The target is a bacterial WxL domain-containing protein, or possibly one domain of it.

Target sequence: MGNAYTLAVGPTVQPGAAGGGGLTQAIYYAKNILGAAANANTVTVRFSVAATYPDVRILEYSGLDRTNPLDVTAAAAGNSSTSDSGAVTTTNGNDLLVGGNMVWTITAGPGVGFTSRMITSPDGDIAEDQVVTSTGSYRATAPLSGAGPWVMQLVTFRAAGP

Starting nanobody, numbered sequentially along the chain: QVQLVESGGGLVQPGGSLRLSCAASRSIYSITYLGWYRQAPGKERESVASHRVGRPPYYADSVKGRFTISRDNAKNTVYLQMNSLKPEDTAVYYCTTRESGGQSQSWGQGTQVTVSS

Modelled complex:
Amino acid sequence: MGNAYTLAVGPTVQPGAAGGGGLTQAIYYAKNILGAAANANTVTVRFSVAATYPDVRILEYSGLDRTNPLDVTAAAAGNSSTSDSGAVTTTNGNDLLVGGNMVWTITAGPGVGFTSRMITSPDGDIAEDQVVTSTGSYRATAPLSGAGPWVMQLVTFRAAGP
Amino acid sequence: QVQLVESGGGLVQPGGSLRLSCAASRSIYSITYLGWYRQAPGKERESVASHRVGRPPYYADSVKGRFTISRDNAKNTVYLQMNSLKPEDTAVYYCTTRESGGQSQSWGQGTQVTVSS
Repeated sequence: MGNAYTLAVGPTVQPGAAGGGGLTQAIYYAKNILGAAANANTVTVRFSVAATYPDVRILEYSGLDRTNPLDVTAAAAGNSSTSDSGAVTTTNGNDLLVGGNMVWTITAGPGVGFTSRMITSPDGDIAEDQVVTSTGSYRATAPLSGAGPWVMQLVTFRAAGP
Repeated sequence: QVQLVESGGGLVQPGGSLRLSCAASRSIYSITYLGWYRQAPGKERESVASHRVGRPPYYADSVKGRFTISRDNAKNTVYLQMNSLKPEDTAVYYCTTRESGGQSQSWGQGTQVTVSS
């Protein structure tokens, strides 16, 4: 459908160990997308250099601000048993929080307050979301099957006005 | 549901070697993720080595160059070769798998590895 995508957060890098194994992730969004028949809307990602193990997750939402949907973002990398974006303070009372990680372990489930929308196979990376109704400090988290390297990102989107 | 049984643990002196085995109750050919995790007393469980279909093996920094994960599909067995063992490798080692189709990870009961002089 030719929707224009805008970078929301990233690239966020976990450099890995000496000799490779690093992680990188970015989140993009497109606003005001046109409706399409099943399987008629294709998202293509092109890399400026060859990606060794590319991966793409796609989510669609309605009911968001059509003009300025993006509110705030957070991102972090680490090596532990919980992926965690770190906190960010929203500027809108009603926001959709979208979290996504990239892990060397397997994501065990969504973080507190979040709903899992997918956990990929074989990579075990989560896409999760949460609707919040108050301005405040939020973070995206997701527990992992054990300690290991990760990236976690949070993007928040403003709900449409009444 | 696949059942996993670890074996090959034991007591070994620093610098020694052990080979852990993980026998699966059914074919592991379709399994998309294989891993070895360990847990020492008072510590959280950590990833040691893993292999995803289509990807190179992952190794934790603390074991890279010393440990090797492998599989034998004909025997439905996953292995962890552990060389140049150190006291800090002392832990219960767990085998885990995840099948295609998004099911939860399956875990073995664990095998104790003790490295002491």

Every structure and outcome here is a computed prediction, and no affinity has been measured.

What happens when the binder takes V53L and Y58R together, both in CDR2?

Result: The mutant roughly matches the starting design in silico. Y58 lies against the target's W104 and P149, whereas arginine keeps only W104. Binder position 53 loses its faint touch on the target's P122. Those lost contacts appear dispensable here, and the start remains the running best.

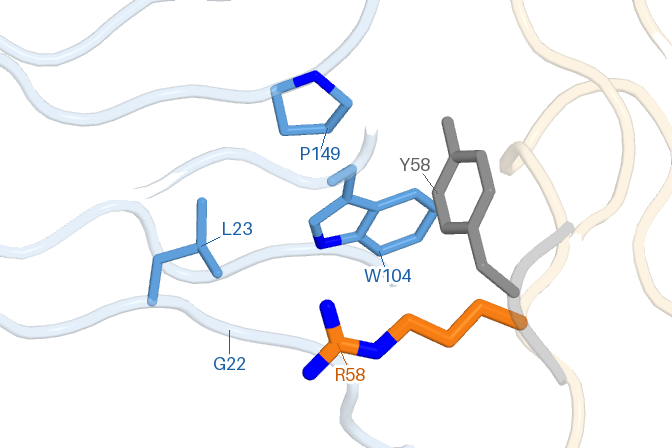
Y58R beside target G22, L23, W104 and P149, with the old side chain gray, the new one orange and target residues blue. Here and below, any dashes link polar atoms that lie close in one sampled model; a bond that most other predictions lack is treated as absent in the text.

How does G54M, also in CDR2, fare?

Result: It underperforms the running best in silico. Glycine only grazes the target's Y53, while the methionine's backbone hydrogen-bonds to it, and binder G101 gains a backbone bond to target S121. However, binder R52 lets go of target P122, and binder E44 stops packing against target A147. The bulky side chain may shift how the nanobody sits, and it is dropped.

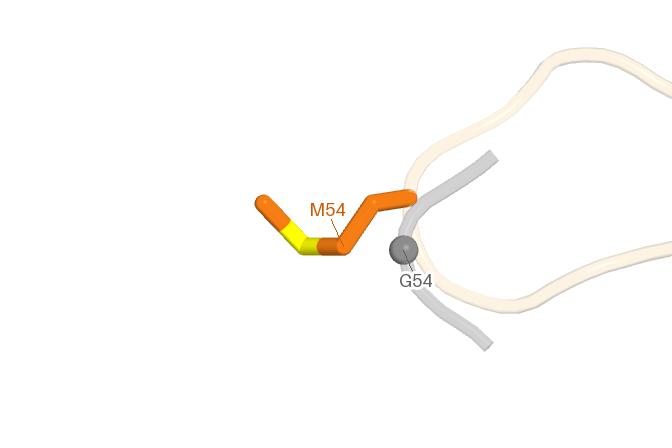
G54M, with no target residue near enough to draw.

What about V53I in the same loop?

Result: This mutant is about level with the running best in silico. Isoleucine, like valine, just brushes the target's P122, so the extra carbon seems to find nothing to do. Valine stays.

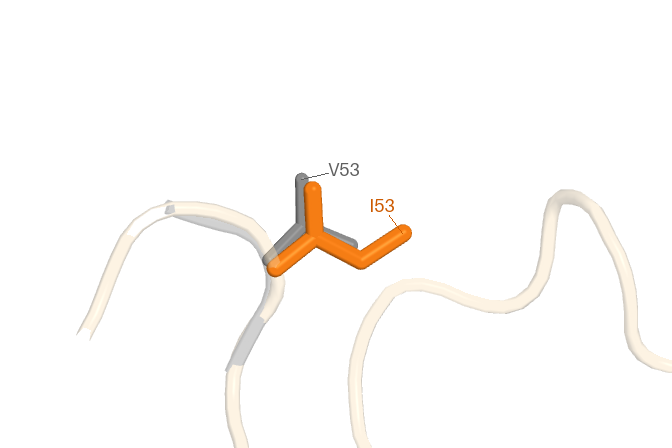
V53I, with no target residue within drawing range.

Suppose Y58F in CDR2 is paired with S100A in CDR3?

Result: In silico, the pair makes little difference. Phenylalanine rests on the target's W104 and P149 as tyrosine does, and alanine, like serine, hardly reaches the target's S121. Each change removes a hydroxyl that is apparently unneeded. Neither is kept.

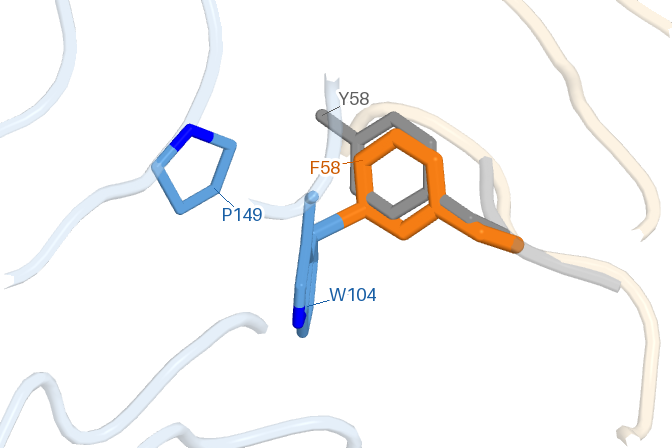
Y58F next to target W104 and P149.

And S100T alone?

Result: It ties, more or less, with the running best in silico and is not adopted. Threonine stays at the fringe of the target's S121. Binder R52 loses its packing and hydrogen bond with target P122 at no evident cost, which suggests that this loss alone does not explain the G54M outcome.

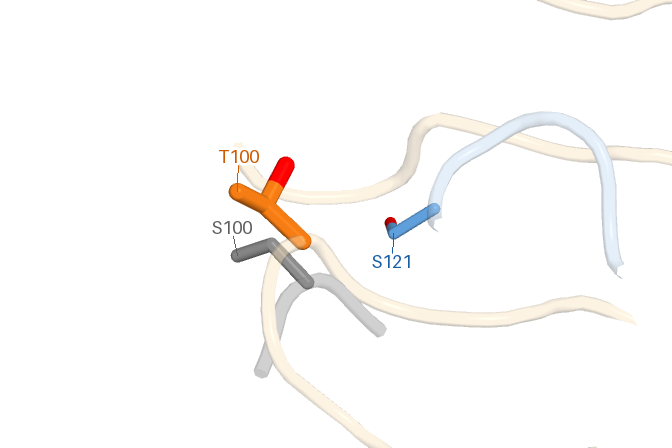
S100T near target S121.

Where does Y58H leave the design?

Result: The design stands about where it did in silico, so tyrosine remains. The smaller histidine ring keeps the target's W104 but gives up P149. Every residue tried at binder position 58 so far retains W104, whose broad indole is probably the more important partner.

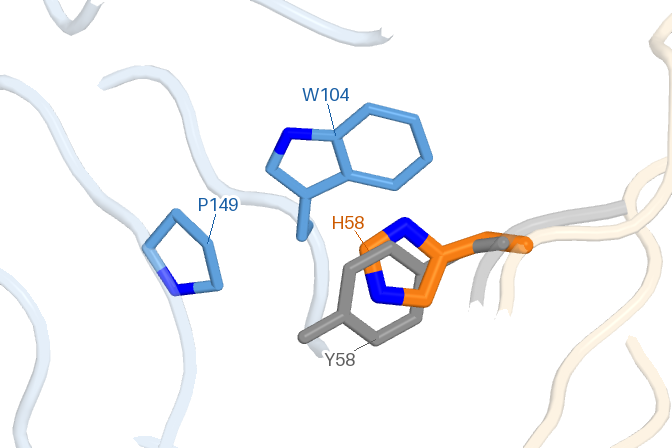
Y58H alongside target W104 and P149.

What comes of combining Y33M in CDR1 with G101Y in CDR3?

Result: The mutant underperforms by a wide margin in silico and is discarded. Before the changes, binder Y33 leans on the target's I106 and binder G101 skims the target's S121. Afterwards the complex cannot be modelled reliably. Losing the ring at 33 or crowding position 101 could be responsible.

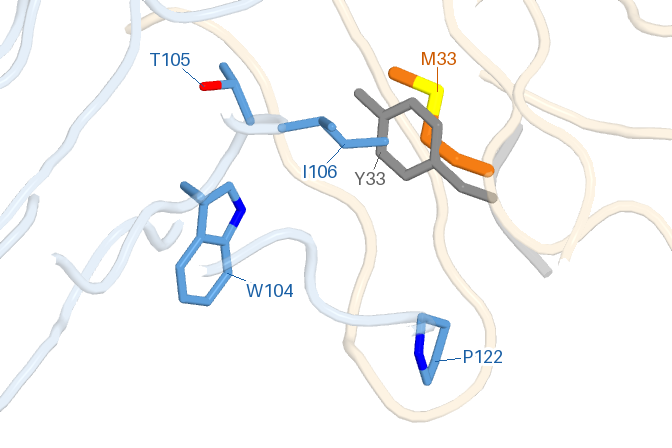
Y33M with target W104, T105, I106 and P122.

How about Y33G together with Q105E in CDR3?

Result: This pair also falls far short of the running best in silico. Binder Y33 and Q105 both press against the target's I106, and Q105 hydrogen-bonds to the target's S145. With one side chain removed and the other charged, no dependable binding arrangement emerges. Y33 is a suspect common to this mutant and the previous one, though neither isolates it. Both original residues stay.

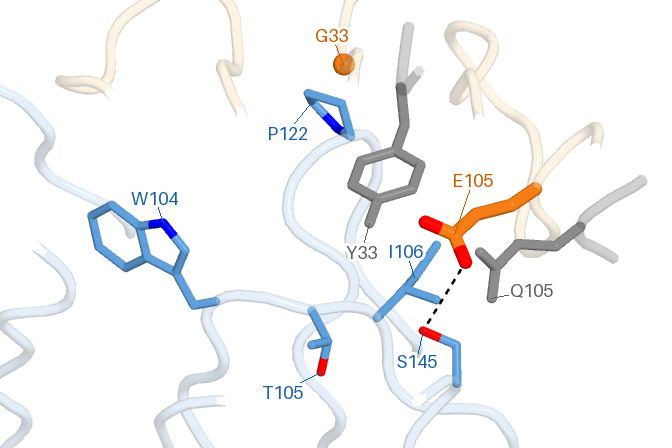
Q105E and Y33G with target W104, T105, I106, P122 and S145.

What does R52K do in CDR2?

Result: It outperforms the running best in silico and takes its place. Arginine hydrogen-bonds to the backbone of the target's W104, T105, P122 and D123, and forms a salt bridge with D123. Lysine gives up that bridge and the P122 bond but reaches the backbone of target V103, while still packing against W104, P122 and D123. Its compact ammonium group plausibly fits this cluster of backbone oxygens better than a broad, flat guanidinium does.

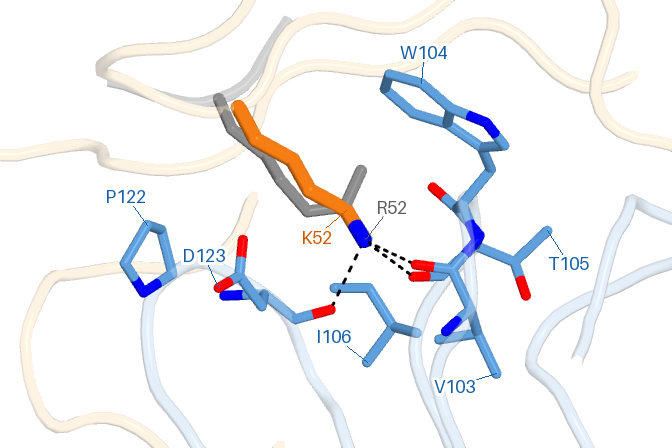
R52K among target V103, W104, T105, I106, P122 and D123.

With K52 in place, what follows from Q105R in CDR3?

Result: In silico, the mutant underperforms heavily. Arginine still meets the target's I106, but glutamine's hydrogen bond to target S145 disappears, as does the contact between binder D61 and target A17. A long, charged side chain may sit poorly beside hydrophobic I106, although these modest losses hardly explain so large a drop. Glutamine is retained.

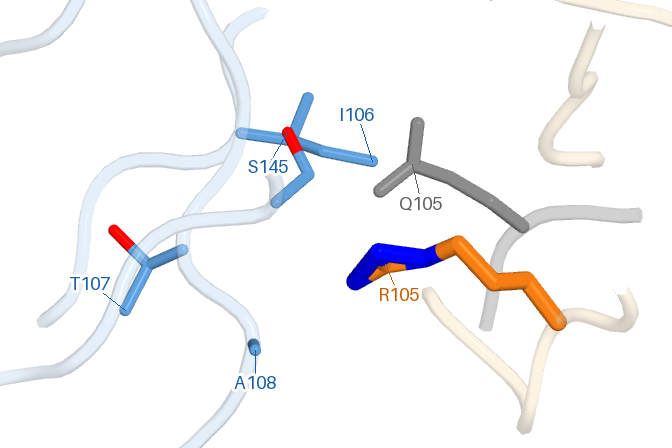
Q105R near target I106, T107, A108 and S145.

What if K52F in CDR2 comes with R98A in CDR3?

Result: The combination underperforms in silico and is set aside. Phenylalanine packs against the target's W104, I106, P122 and D123 but cannot make lysine's hydrogen bonds. Alanine forfeits R98's hold on target I106 and the T120 backbone, and binder Q105 loses its bond to target S145. New contacts from binder K64 to target A17 and binder G101 to target S121 apparently fail to compensate. The cost cannot be divided between the two changes.

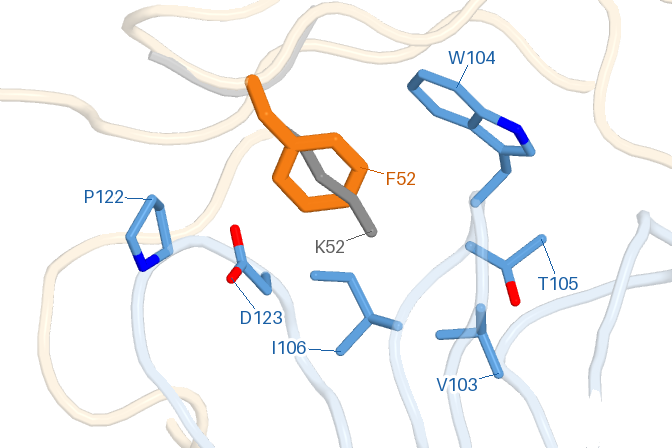
K52F among target V103, W104, T105, I106, P122 and D123.

How do P57T in CDR2 and Q103V in CDR3 perform together?

Result: They outperform the running best in silico, and both are carried forward. Neither new residue touches the target consistently, and of the old ones only Q103 even grazes it, at I119. Binder P56 now meets target W104, while binder K64 loses its bond to the target's A18 backbone. The contacts explain little, though an indirect effect on loop shape is possible.

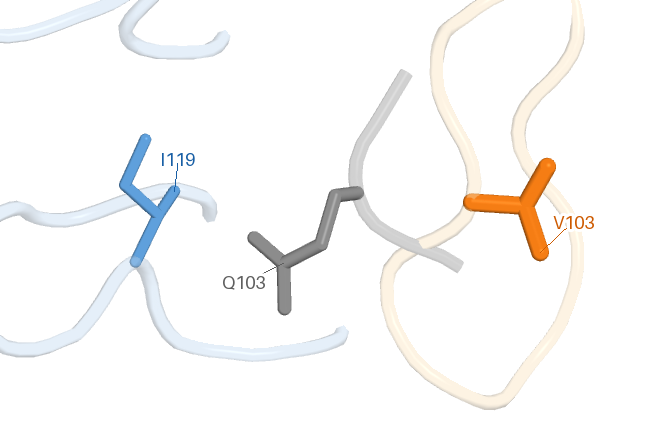
Q103V near target I119.

On this new background, what happens with K52R and Y58V in CDR2?

Result: The mutant underperforms severely in silico, and the running best stands. Lysine's backbone bonds and tyrosine's packing against target W104 and P149 give way to a complex with no trustworthy placement. Since the starting design accommodates R52, suspicion falls on valine, which may be too short to cover W104. That change is never tested alone, however.

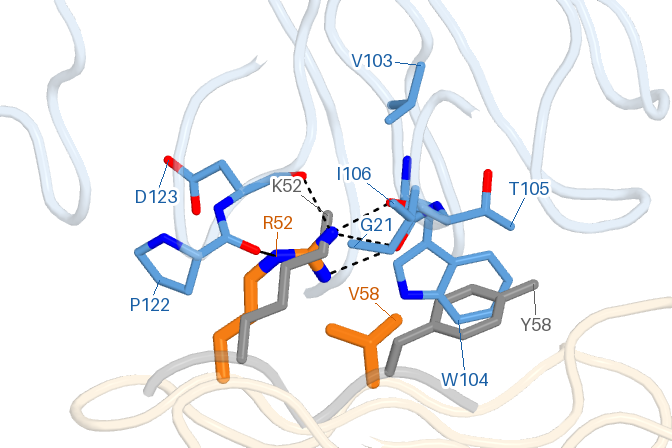
K52R and Y58V with target G21, V103, W104, T105, I106, P122 and D123.

What is the effect of S100N and G101S, side by side in CDR3?

Result: The mutant runs about even with the running best in silico and is not taken forward. Both original residues barely reach the target's S121. Asparagine now hydrogen-bonds to it through side chain and backbone, while S101 makes no lasting contact. Bonds at an interface edge may merely replace bonds to water.

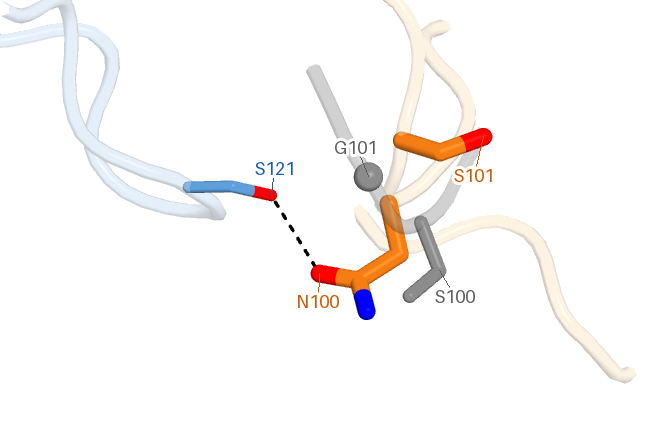
S100N and G101S beside target S121.

And if V53P in CDR2 accompanies Q105E in CDR3?

Result: This mutant underperforms in silico, so neither change survives. Proline settles against the target's P122 as binder K52 stops packing there, and binder S50 gains a bond to the target's W104 backbone. Glutamate keeps glutamine's contact with target I106. Proline may constrain the loop, or the charge may be unwelcome near I106, which would fit the other mutants at binder position 105.

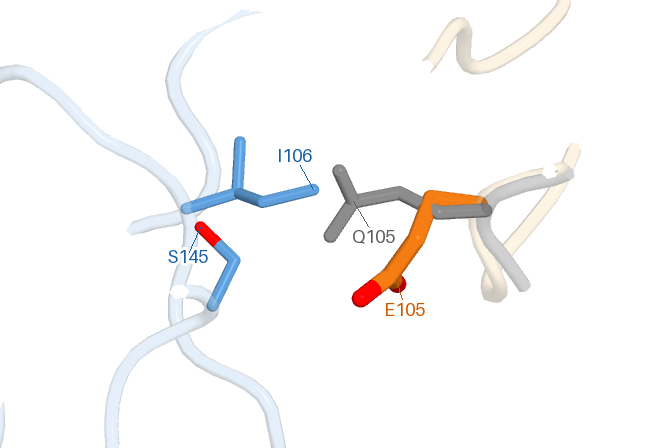
Q105E beside target I106 and S145.

What happens with G54D and P56G, both in CDR2?

Result: The pair outperforms in silico and becomes the running best. Binder D54 packs against the target's P122, despite lying near the like charge of D123, while G56 largely gives up proline's contacts with target Y53 and W104. Binder V53 closes onto P122 as K52 eases off it. Binder R55 leaves target Y53 to pack against M102 and hydrogen-bond to the target's V103 backbone. Glycine may free the loop to settle differently, but neither change can be credited separately.

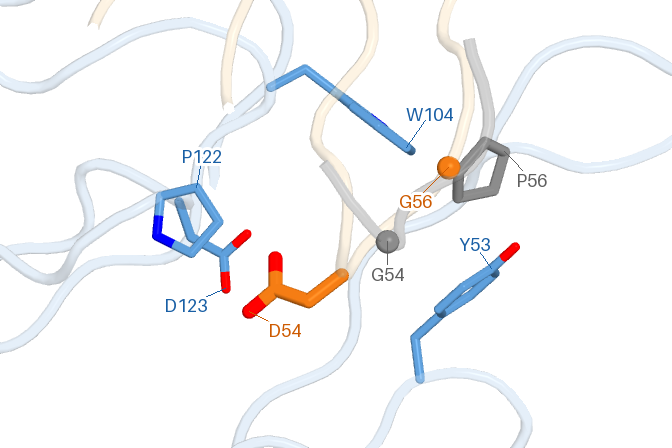
G54D and P56G with target Y53, W104, P122 and D123.

How does V53T in CDR2 fare alongside S100Y in CDR3?

Result: In silico, the mutant is comparable to the running best, which is retained. Threonine loosens valine's packing on the target's P122, only skimming it and target Y53. Tyrosine reaches further than serine and lies against target S121 and P122. The effects may cancel, or both may be small.

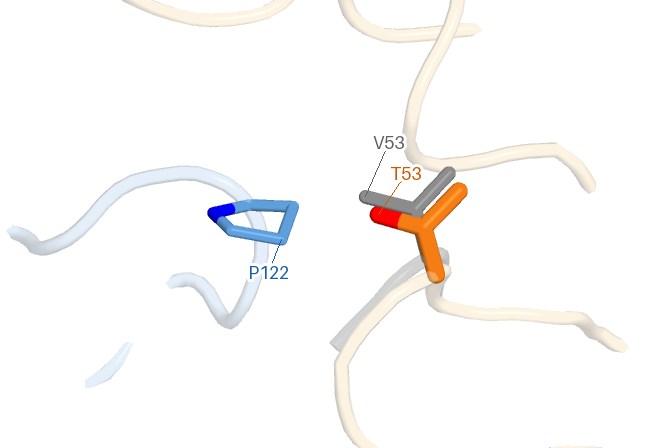
V53T near target P122.

The overall best carries R52K, G54D, P56G, P57T and Q103V. It far outperforms the start in silico, though its predicted interface is only moderately certain.

Final sequence: QVQLVESGGGLVQPGGSLRLSCAASRSIYSITYLGWYRQAPGKERESVASHKVDRGTYYADSVKGRFTISRDNAKNTVYLQMNSLKPEDTAVYYCTTRESGGVSQSWGQGTQVTVSS

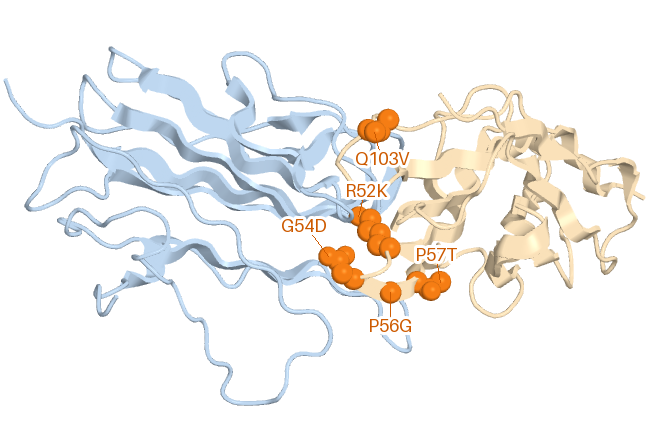
The whole final complex, with the target pale blue, the binder pale orange and side chains that differ from the start as orange spheres.

So what does this target want from a binder? The predictions favor lysine at binder position 52, bonding to the backbone of target V103, W104, T105 and D123. This is the only gain traced to a single change. In the final model, binder R55 also forms salt bridges with the target's acidic D55, D123 and D125. The pairs D54 with G56 and T57 with V103 are favored in the binder, each as a unit.

The preferred designs cover target W104 with a ring or long side chain at binder position 58. They surround target I106 with the binder's aromatic Y33, neutral Q105 and R98, which also bonds to the target's T120 backbone. Binder framework residues Y37, E44, R45 and S47 hold target S81 and the stretch from S145 to A147, though their importance is untested.

The predictions argue against methionine at binder position 54 and arginine at 105. Less firmly, because these changes come in pairs, they discourage replacing Y33 or R98, or introducing F52, P53, V58, Y101 or E105. Binder position 100 tolerates varied side chains, and position 53 accepts leucine, isoleucine or threonine, but none of these brings a predicted gain in binding.